The target is a PIN domain-containing protein from Cyanophyceae.

Target sequence: MTVSLRCVIDTNICIKLFVADLLTSKVNQLFTHLDDPSVEFFVPDLFYIECANVLWKYVRANLYTAEQVKADLSDLKALRFQVISTKDLISNAVQIGLDYGITAYDGCYVALSEQVKAPLLTLDERLVNSLTGSRFDVRLFTTFSLK

Starting minibinder: MLSLKEKFDIAKKKAKELKAEKGKEEIGRILLILLRPWKRQVEKNPNNISDEEIEDLDFIYNKAMKYD

The predicted pose of the binder on its target:
């Protein structure tokens, strides 16, 4: 029996759809799973402004045009995410940050992962290590198996 | 054997068809989203397209063709 893919996606993973990286092929593979309506990708609403800020920095650095970023943001908005309000997450996010020595931003993604009972996929090895042995399901994307 | 340009054009045309087809809108949209940054990246160095970039297009193309 195949369990449908459910995960929390961080900004650094998603941005590689738009900004070429060695991991772009694996990220492309991940996102084609959205063709299956049972697949669920979760993000906090904070995720969108984080993605926008990364792309804004590329425009500021003259690596992208504003028109290119406008198109990328339109594509980002069209991707099927289940969006959870940070208002619902902030108390748990701060407590996790205090308990494990991580930021409230990272704690927000970890809190979301716990709330929706799906692994947080991340490229941040330090975040994974900070939560090793805890109740939280935080997985390094580079070793995450896609099928 | 298809050239990279031919694969891109075929995949893009198929993705647009899928996006306009009821029940296939999501995969059509996703494939178009993957193709735009791919084209942008290869146009930076059109005379030196990497094996990774070739494989990425092959993946997108093969995914699109599964819906024939």

All structures and binding outcomes here are predictions drawn from modelled interfaces, not measurements.

## Variant 1

What happens to affinity for the target when R40Y is introduced into the starting binder, the first incumbent?

Prediction: Affinity falls. Arg40, on the binder's second helix, forms a salt bridge with target Asp72, hydrogen-bonds to the Phe18 backbone and lies against Tyr64 and Gln68. Tyrosine keeps only the Gln68 contact. Losing the polar links probably outweighs a new hydrogen bond from binder Asp56 to target Asn28. The incumbent stays.

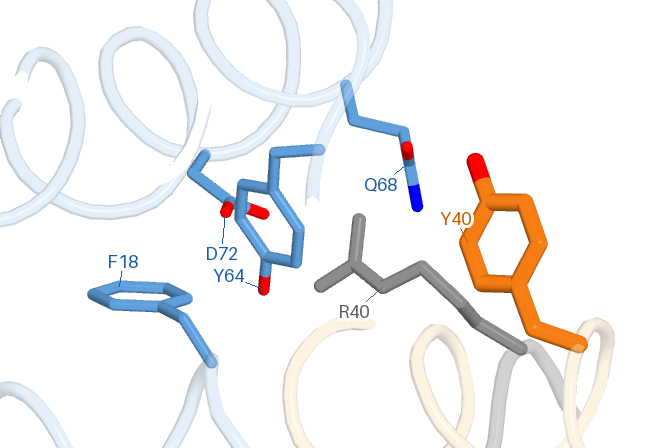
R40Y beside target Phe18, Tyr64, Gln68 and Asp72, with the old side chain gray, the new one orange and target residues blue. Here and below, any dashes link polar atoms that lie close in one sampled model; the text counts only contacts that most of the models share.

## Variant 2

Do I30M and E52F confer improved recognition of the target?

Prediction: No, recognition worsens sharply. Binder Ile30 rests against target Thr32 and Leu34, whereas methionine only grazes Phe31 and Leu34. On the third helix, Phe52 meets target Leu22 more fully than glutamate does. The long, flexible methionine may fit poorly, though either mutation could be responsible. Neither is kept.

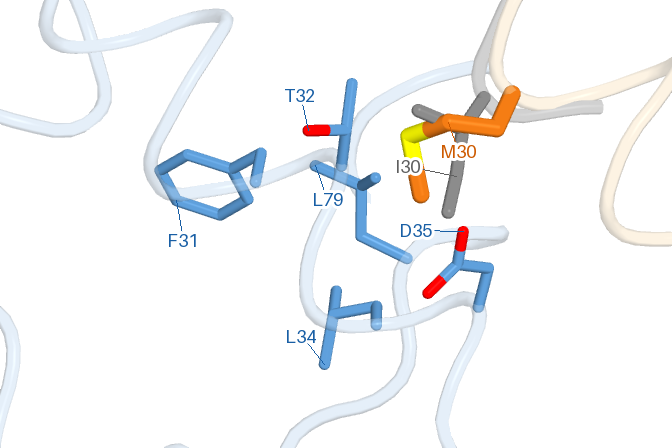
I30M with target Phe31, Thr32 and Leu34.

## Variant 3

Is D56L something I'd regret ordering, binding-wise?

Prediction: Probably; binding gets worse. Asp56, on the binder's third helix, touches target Ser25. Leucine extends the contact to Thr24 and Asn28, so the contacts alone don't explain the decline. Asp56 stays.

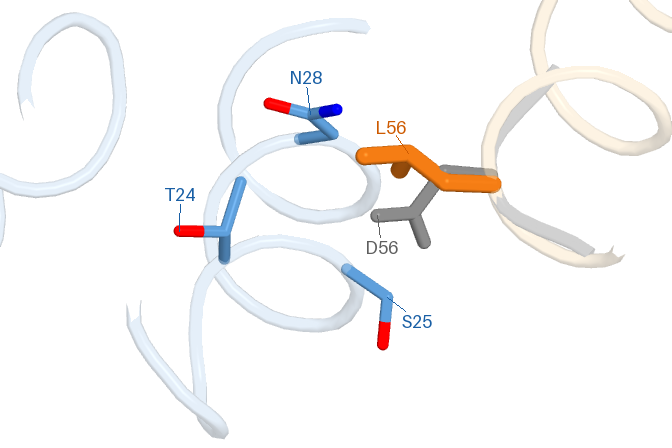
D56L with target Thr24, Ser25 and Asn28.

## Variant 4

Do I33V and P37D reduce the binder's affinity for the target?

Prediction: Yes, severely, and the binder can no longer be placed reliably. In the incumbent's second helix, Ile33 lies against target Asp75 and Leu79, and Pro37 against Phe18. Shortening one nonpolar side chain and putting a charge beside an aromatic ring could each be costly. Both mutations are dropped.

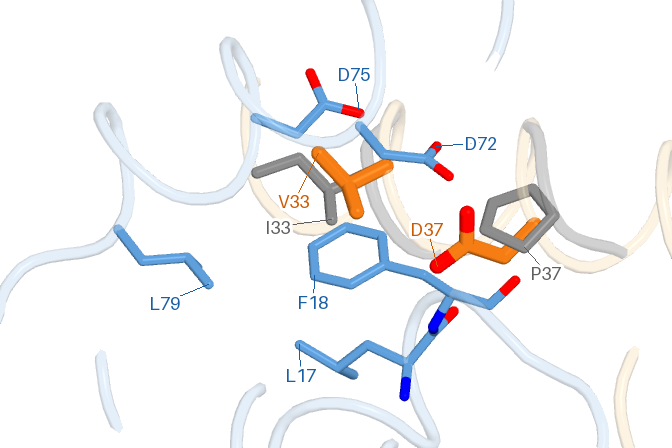
P37D and I33V laid onto the incumbent's pose, near target Phe18, Asp75 and Leu79.

## Variant 5

Would R29K and I33N hurt how this binder sticks to the target?

Prediction: Yes, badly; no dependable binding arrangement emerges. Binder Arg29 touches target Ala78, and lysine preserves its charge. Asparagine is the bigger chemical change, putting a polar amide where Ile33 meets target Leu79. That makes it the likelier culprit, though it is not tested alone. The incumbent stays.

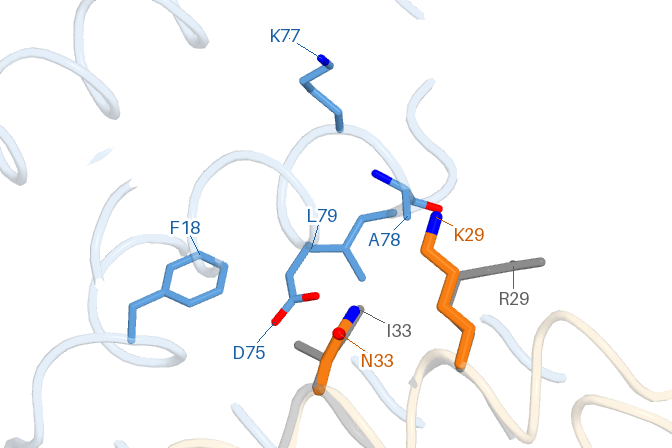
I33N and R29K laid onto the incumbent's pose, near target Asp75, Ala78 and Leu79.

## Variant 6

What do I30V and P37A do to the binder's hold on the target?

Prediction: They enhance binding. Val30 keeps target Thr32 and trades Leu34 for Phe31, while Ala37 preserves the Phe18 contact. Binder Glu26 now reaches target Leu34 and hydrogen-bonds to the Arg80 backbone, and binder Ile27 gains Thr32. A smaller residue at 30 may let the helix settle closer, and alanine generally suits a helix better than proline. The credit can't be divided, and both mutations enter the new incumbent.

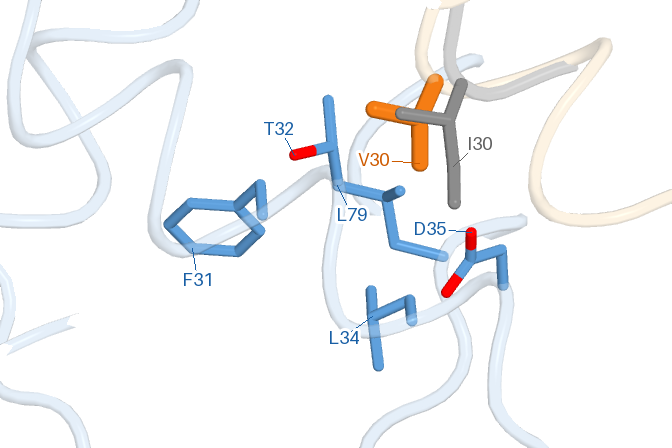
I30V with target Phe31, Thr32 and Leu34.

## Variant 7

What happens to affinity when R40L, E52V and D56T are introduced?

Prediction: Affinity falls. Binder Leu40 touches target Tyr64 but gives up arginine's salt bridge with Asp72 and its hydrogen bond, in this incumbent to the Gln68 backbone. Thr56 loses aspartate's hydrogen bond to target Ser25 and only brushes Asn28, while Val52 skims target Leu22. The new side chains seem to offer too little in exchange. None is kept.

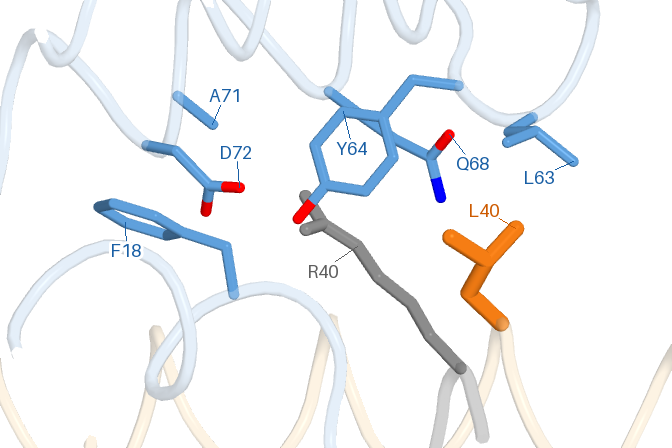
R40L with target Tyr64, Gln68 and Asp72.

## Variant 8

Do R29Q and I33K confer improved recognition of the target?

Prediction: No, recognition deteriorates greatly, and the model cannot settle on a complex. The incumbent's Ile33 nestles among target Leu17, Phe18, Leu79 and Asp75, with Arg29 against Ala78 and Leu79. Lysine's charge probably suits this largely oily pocket poorly, even with Asp75 nearby, though losing the arginine may also matter. Both are dropped.

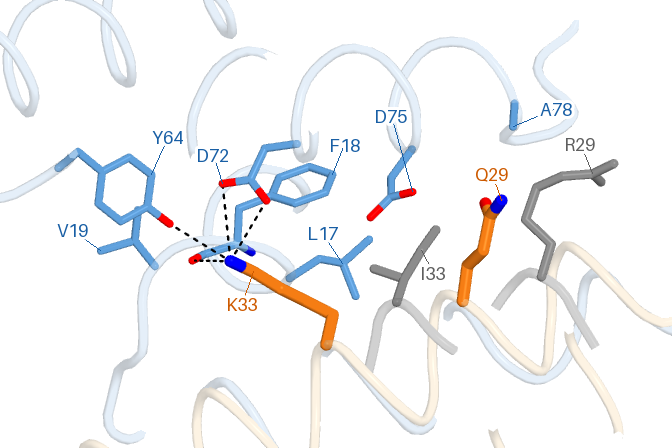
I33K and R29Q with target Leu17, Phe18, Asp75 and Ala78.

## Variant 9

Would I regret ordering K63M?

Prediction: Not really; binding is about the same. Lys63, on the binder's third helix, makes glancing contact with target Thr32. Methionine sits more fully against it to no clear benefit, suggesting that neither the charge nor the closer fit matters much. Lys63 stays.

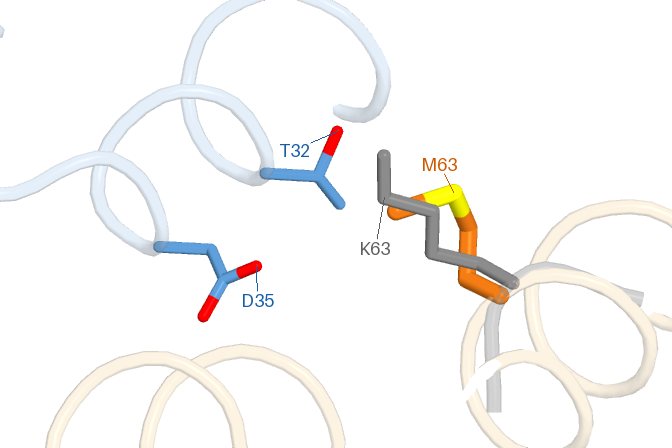
K63M with target Thr32 and Asp35.

## Variant 10

Do E26Q, L34G and R40Y reduce the binder's affinity for the target?

Prediction: No, they raise it. Binder Gln26 keeps glutamate's contacts with target Leu34 and Arg80, adds Leu79, and hydrogen-bonds to the backbone of Ala78 as well as Arg80. Its amide can donate a hydrogen bond, which a carboxylate cannot. Binder Gly34 nearly loses touch with target Asn28, and Tyr40 retains Gln68 but gives up the Asp72 salt bridge.

New salt bridges join binder Lys24 to target Asp35 and binder Arg29 to target Asp75. Since R40Y alone was unfavorable earlier, its companions may be compensating, but none is isolated here. All three pass into the new incumbent.

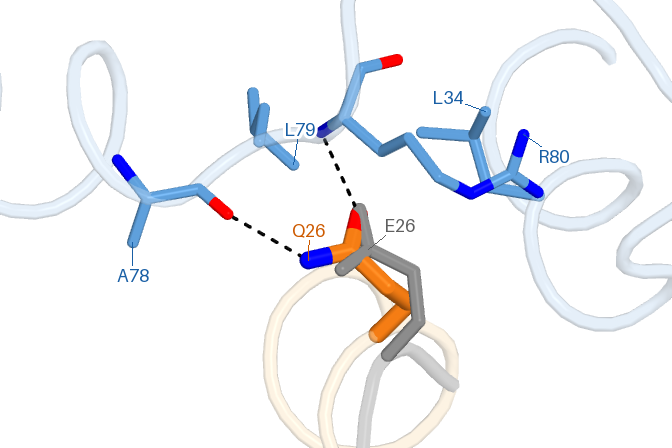
E26Q with target Leu34, Ala78, Leu79 and Arg80.

## Variant 11

Would E25L, Q26L and K63S hurt how this binder sticks?

Prediction: Yes, heavily, leaving its position on the target uncertain. Leucine's side chain cannot reproduce binder Gln26's hydrogen bonds to the backbone of target Ala78 and Arg80, a plausible cause. Binder Glu25 only brushes target Ala78, and Lys63 leans on target Thr32, but replacing them could contribute too. The incumbent stays.

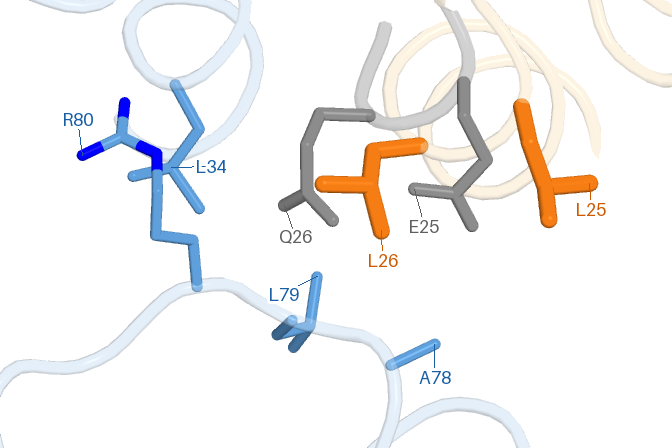
Q26L and E25L with target Leu34, Ala78, Leu79 and Arg80.

## Variant 12

What does K44E do to binding?

Prediction: It leaves binding essentially unchanged. At position 44, late in the binder's second helix, neither lysine nor glutamate makes lasting contact with the target, which probably explains why reversing the charge is tolerated. Lys44 stays.

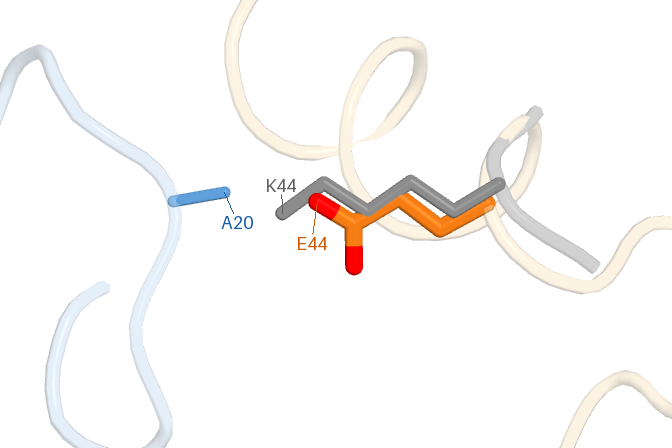
K44E with target Ala20.

## Variant 13

What happens to affinity when Q26E, Y40F and I60N are introduced?

Prediction: Affinity falls steeply. Binder Glu26 gains a salt bridge with target Arg80 but loses the Ala78 hydrogen bond and the Leu34 contact. Phe40 spreads over target Leu63, Tyr64 and Gln68, and binder position 60 only grazes target Asn28 before and after. The salt bridge from binder Lys24 to target Asp35 also disappears.

Earlier incumbents tolerate Glu26, so it may not be the whole story; a polar residue at 60 might disturb the binder's own packing. None is kept.

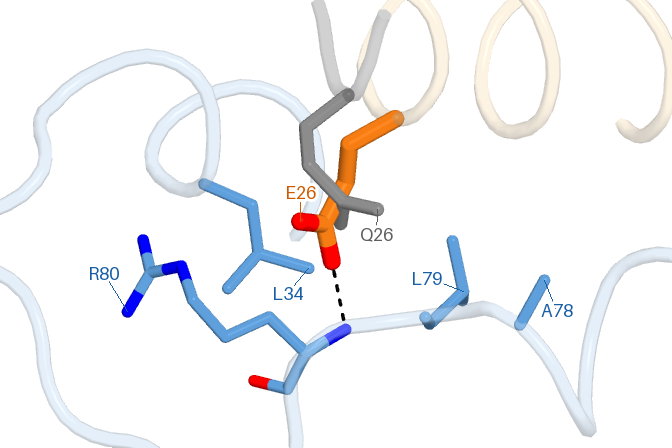
Q26E with target Leu34, Ala78, Leu79 and Arg80.

## Variant 14

Does V30L confer improved recognition of the target?

Prediction: No, recognition becomes much worse. Binder Leu30 keeps valine's contacts with target Phe31 and Thr32 and its backbone hydrogen bond to Asn28, and adds Leu17 and Leu79. However, binder Gln26 loses target Leu34 and binder Ile33 loses Leu79. Leucine seems to crowd out its neighbors. Taken with the methionine variant, this suggests a site suited to compact side chains that branch near the backbone. Val30 stays.

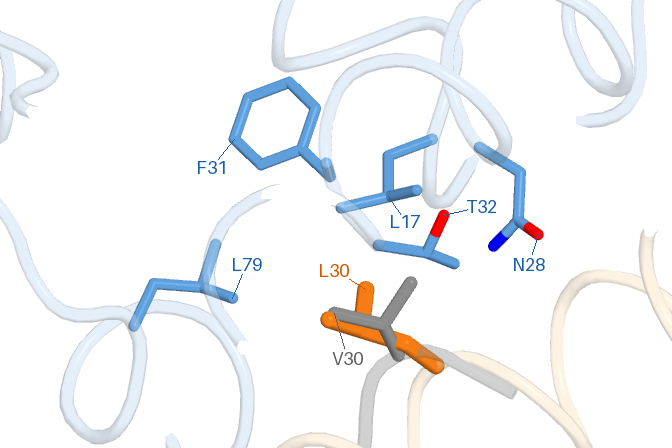
V30L with target Leu17, Phe31, Thr32 and Leu79.

## Variant 15

Is D56L something I'd regret ordering in the present incumbent?

Prediction: No, it improves binding. Leucine gives up aspartate's hydrogen bond to target Ser25 and lies against both Thr24 and Ser25. On the binder's second helix, Arg36 gains target Gln68, Ala37 regains Phe18 and Tyr40 gains Tyr64.

The same mutation was unfavorable in the starting design, so the intervening changes have probably altered how the binder seats. Leu56 joins the new incumbent.

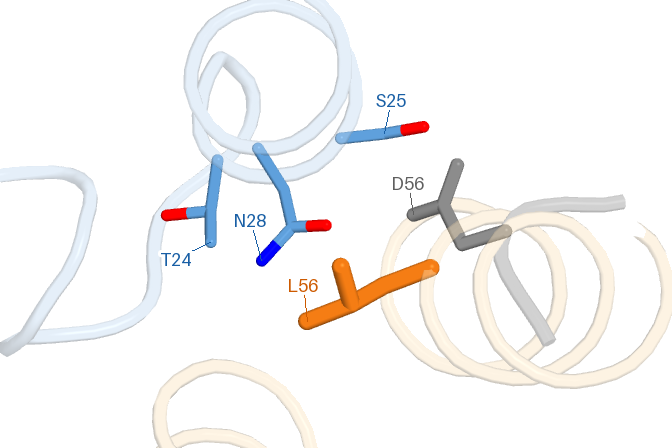
D56L with target Thr24, Ser25 and Asn28.

## Variant 16

Does L56E reduce the binder's affinity?

Prediction: Yes, it reduces it. Binder Glu56 hydrogen-bonds to target Ser25 and Asn28 but leaves Thr24. Binder Val30 loses its backbone bond to Asn28, while Arg36 and Glu52 lose target Gln68 and Leu22, respectively. In this background, the new polar bonds apparently don't repay the lost contacts. Leu56 stays.

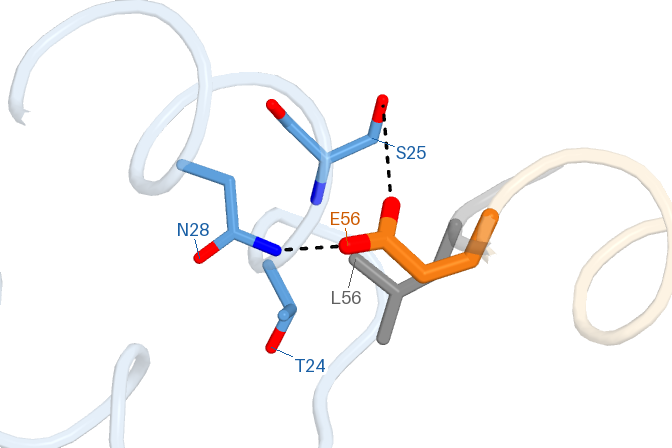
L56E with target Thr24, Ser25 and Asn28.

## Variant 17

Would Q41D hurt how this binder sticks?

Prediction: No, likely no real effect. Glutamine and aspartate at this second-helix position both touch target Ala20, and binder Arg36 loses target Gln68 at no evident cost. The position appears tolerant, and Gln41 stays.

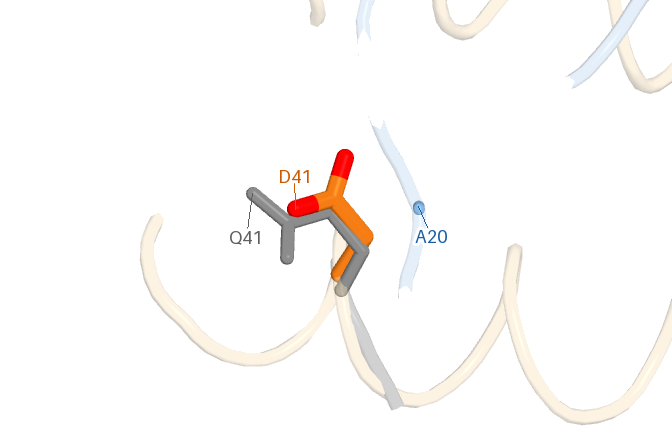
Q41D with target Ala20.

## What the target wants

The best design is variant 15, which carries E26Q, I30V, L34G, P37A, R40Y and D56L and is predicted to bind far better than the start.

Final sequence: MLSLKEKFDIAKKKAKELKAEKGKEQIGRVLLIGLRAWKYQVEKNPNNISDEEIELLDFIYNKAMKYD

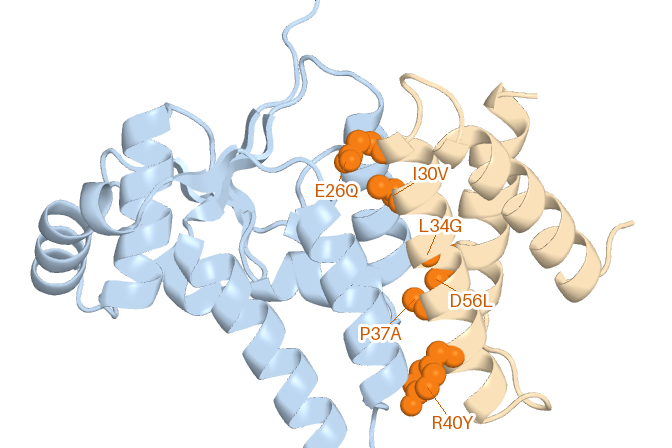
The whole final complex, with the target pale blue, the binder pale orange and side chains that differ from the start as orange spheres.

The predictions favor a closely fitted nonpolar center on the binder's second helix: Val30 against target Phe31 and Thr32, Ile33 among Leu17, Phe18 and Leu79, and a small Ala37 against Phe18. Around it they favor Gln26, bonded to the backbone of target Ala78 and Arg80, and positive side chains facing the target's aspartates. Binder Lys24 pairs with Asp35, Arg29 with Asp75, and Arg36 with Asp72 and Asp75.

On the third helix, binder Leu56 covers target Thr24 and Ser25, Phe59 rests on Asn28, Gln29 and Thr32, and Tyr67 hydrogen-bonds to Asp35. Back on the second, Tyr40 lies along target Tyr64 and Gln68 and bonds to the Leu63 backbone. Both Leu56 and Tyr40 are unfavorable alone in the starting design, so they are best copied together with the other mutations. Binder positions 41, 44 and 63 tolerate the single substitutions tried.

The predictions argue against leucine, and probably methionine, at binder position 30, and against glutamate at 56 in the final design. They also disfavor replacing Ile33 or Gln26, or putting aspartate at 37, though that evidence comes only from combined mutations. An added contact or salt bridge is no guarantee of better predicted binding, especially when neighboring residues lose theirs.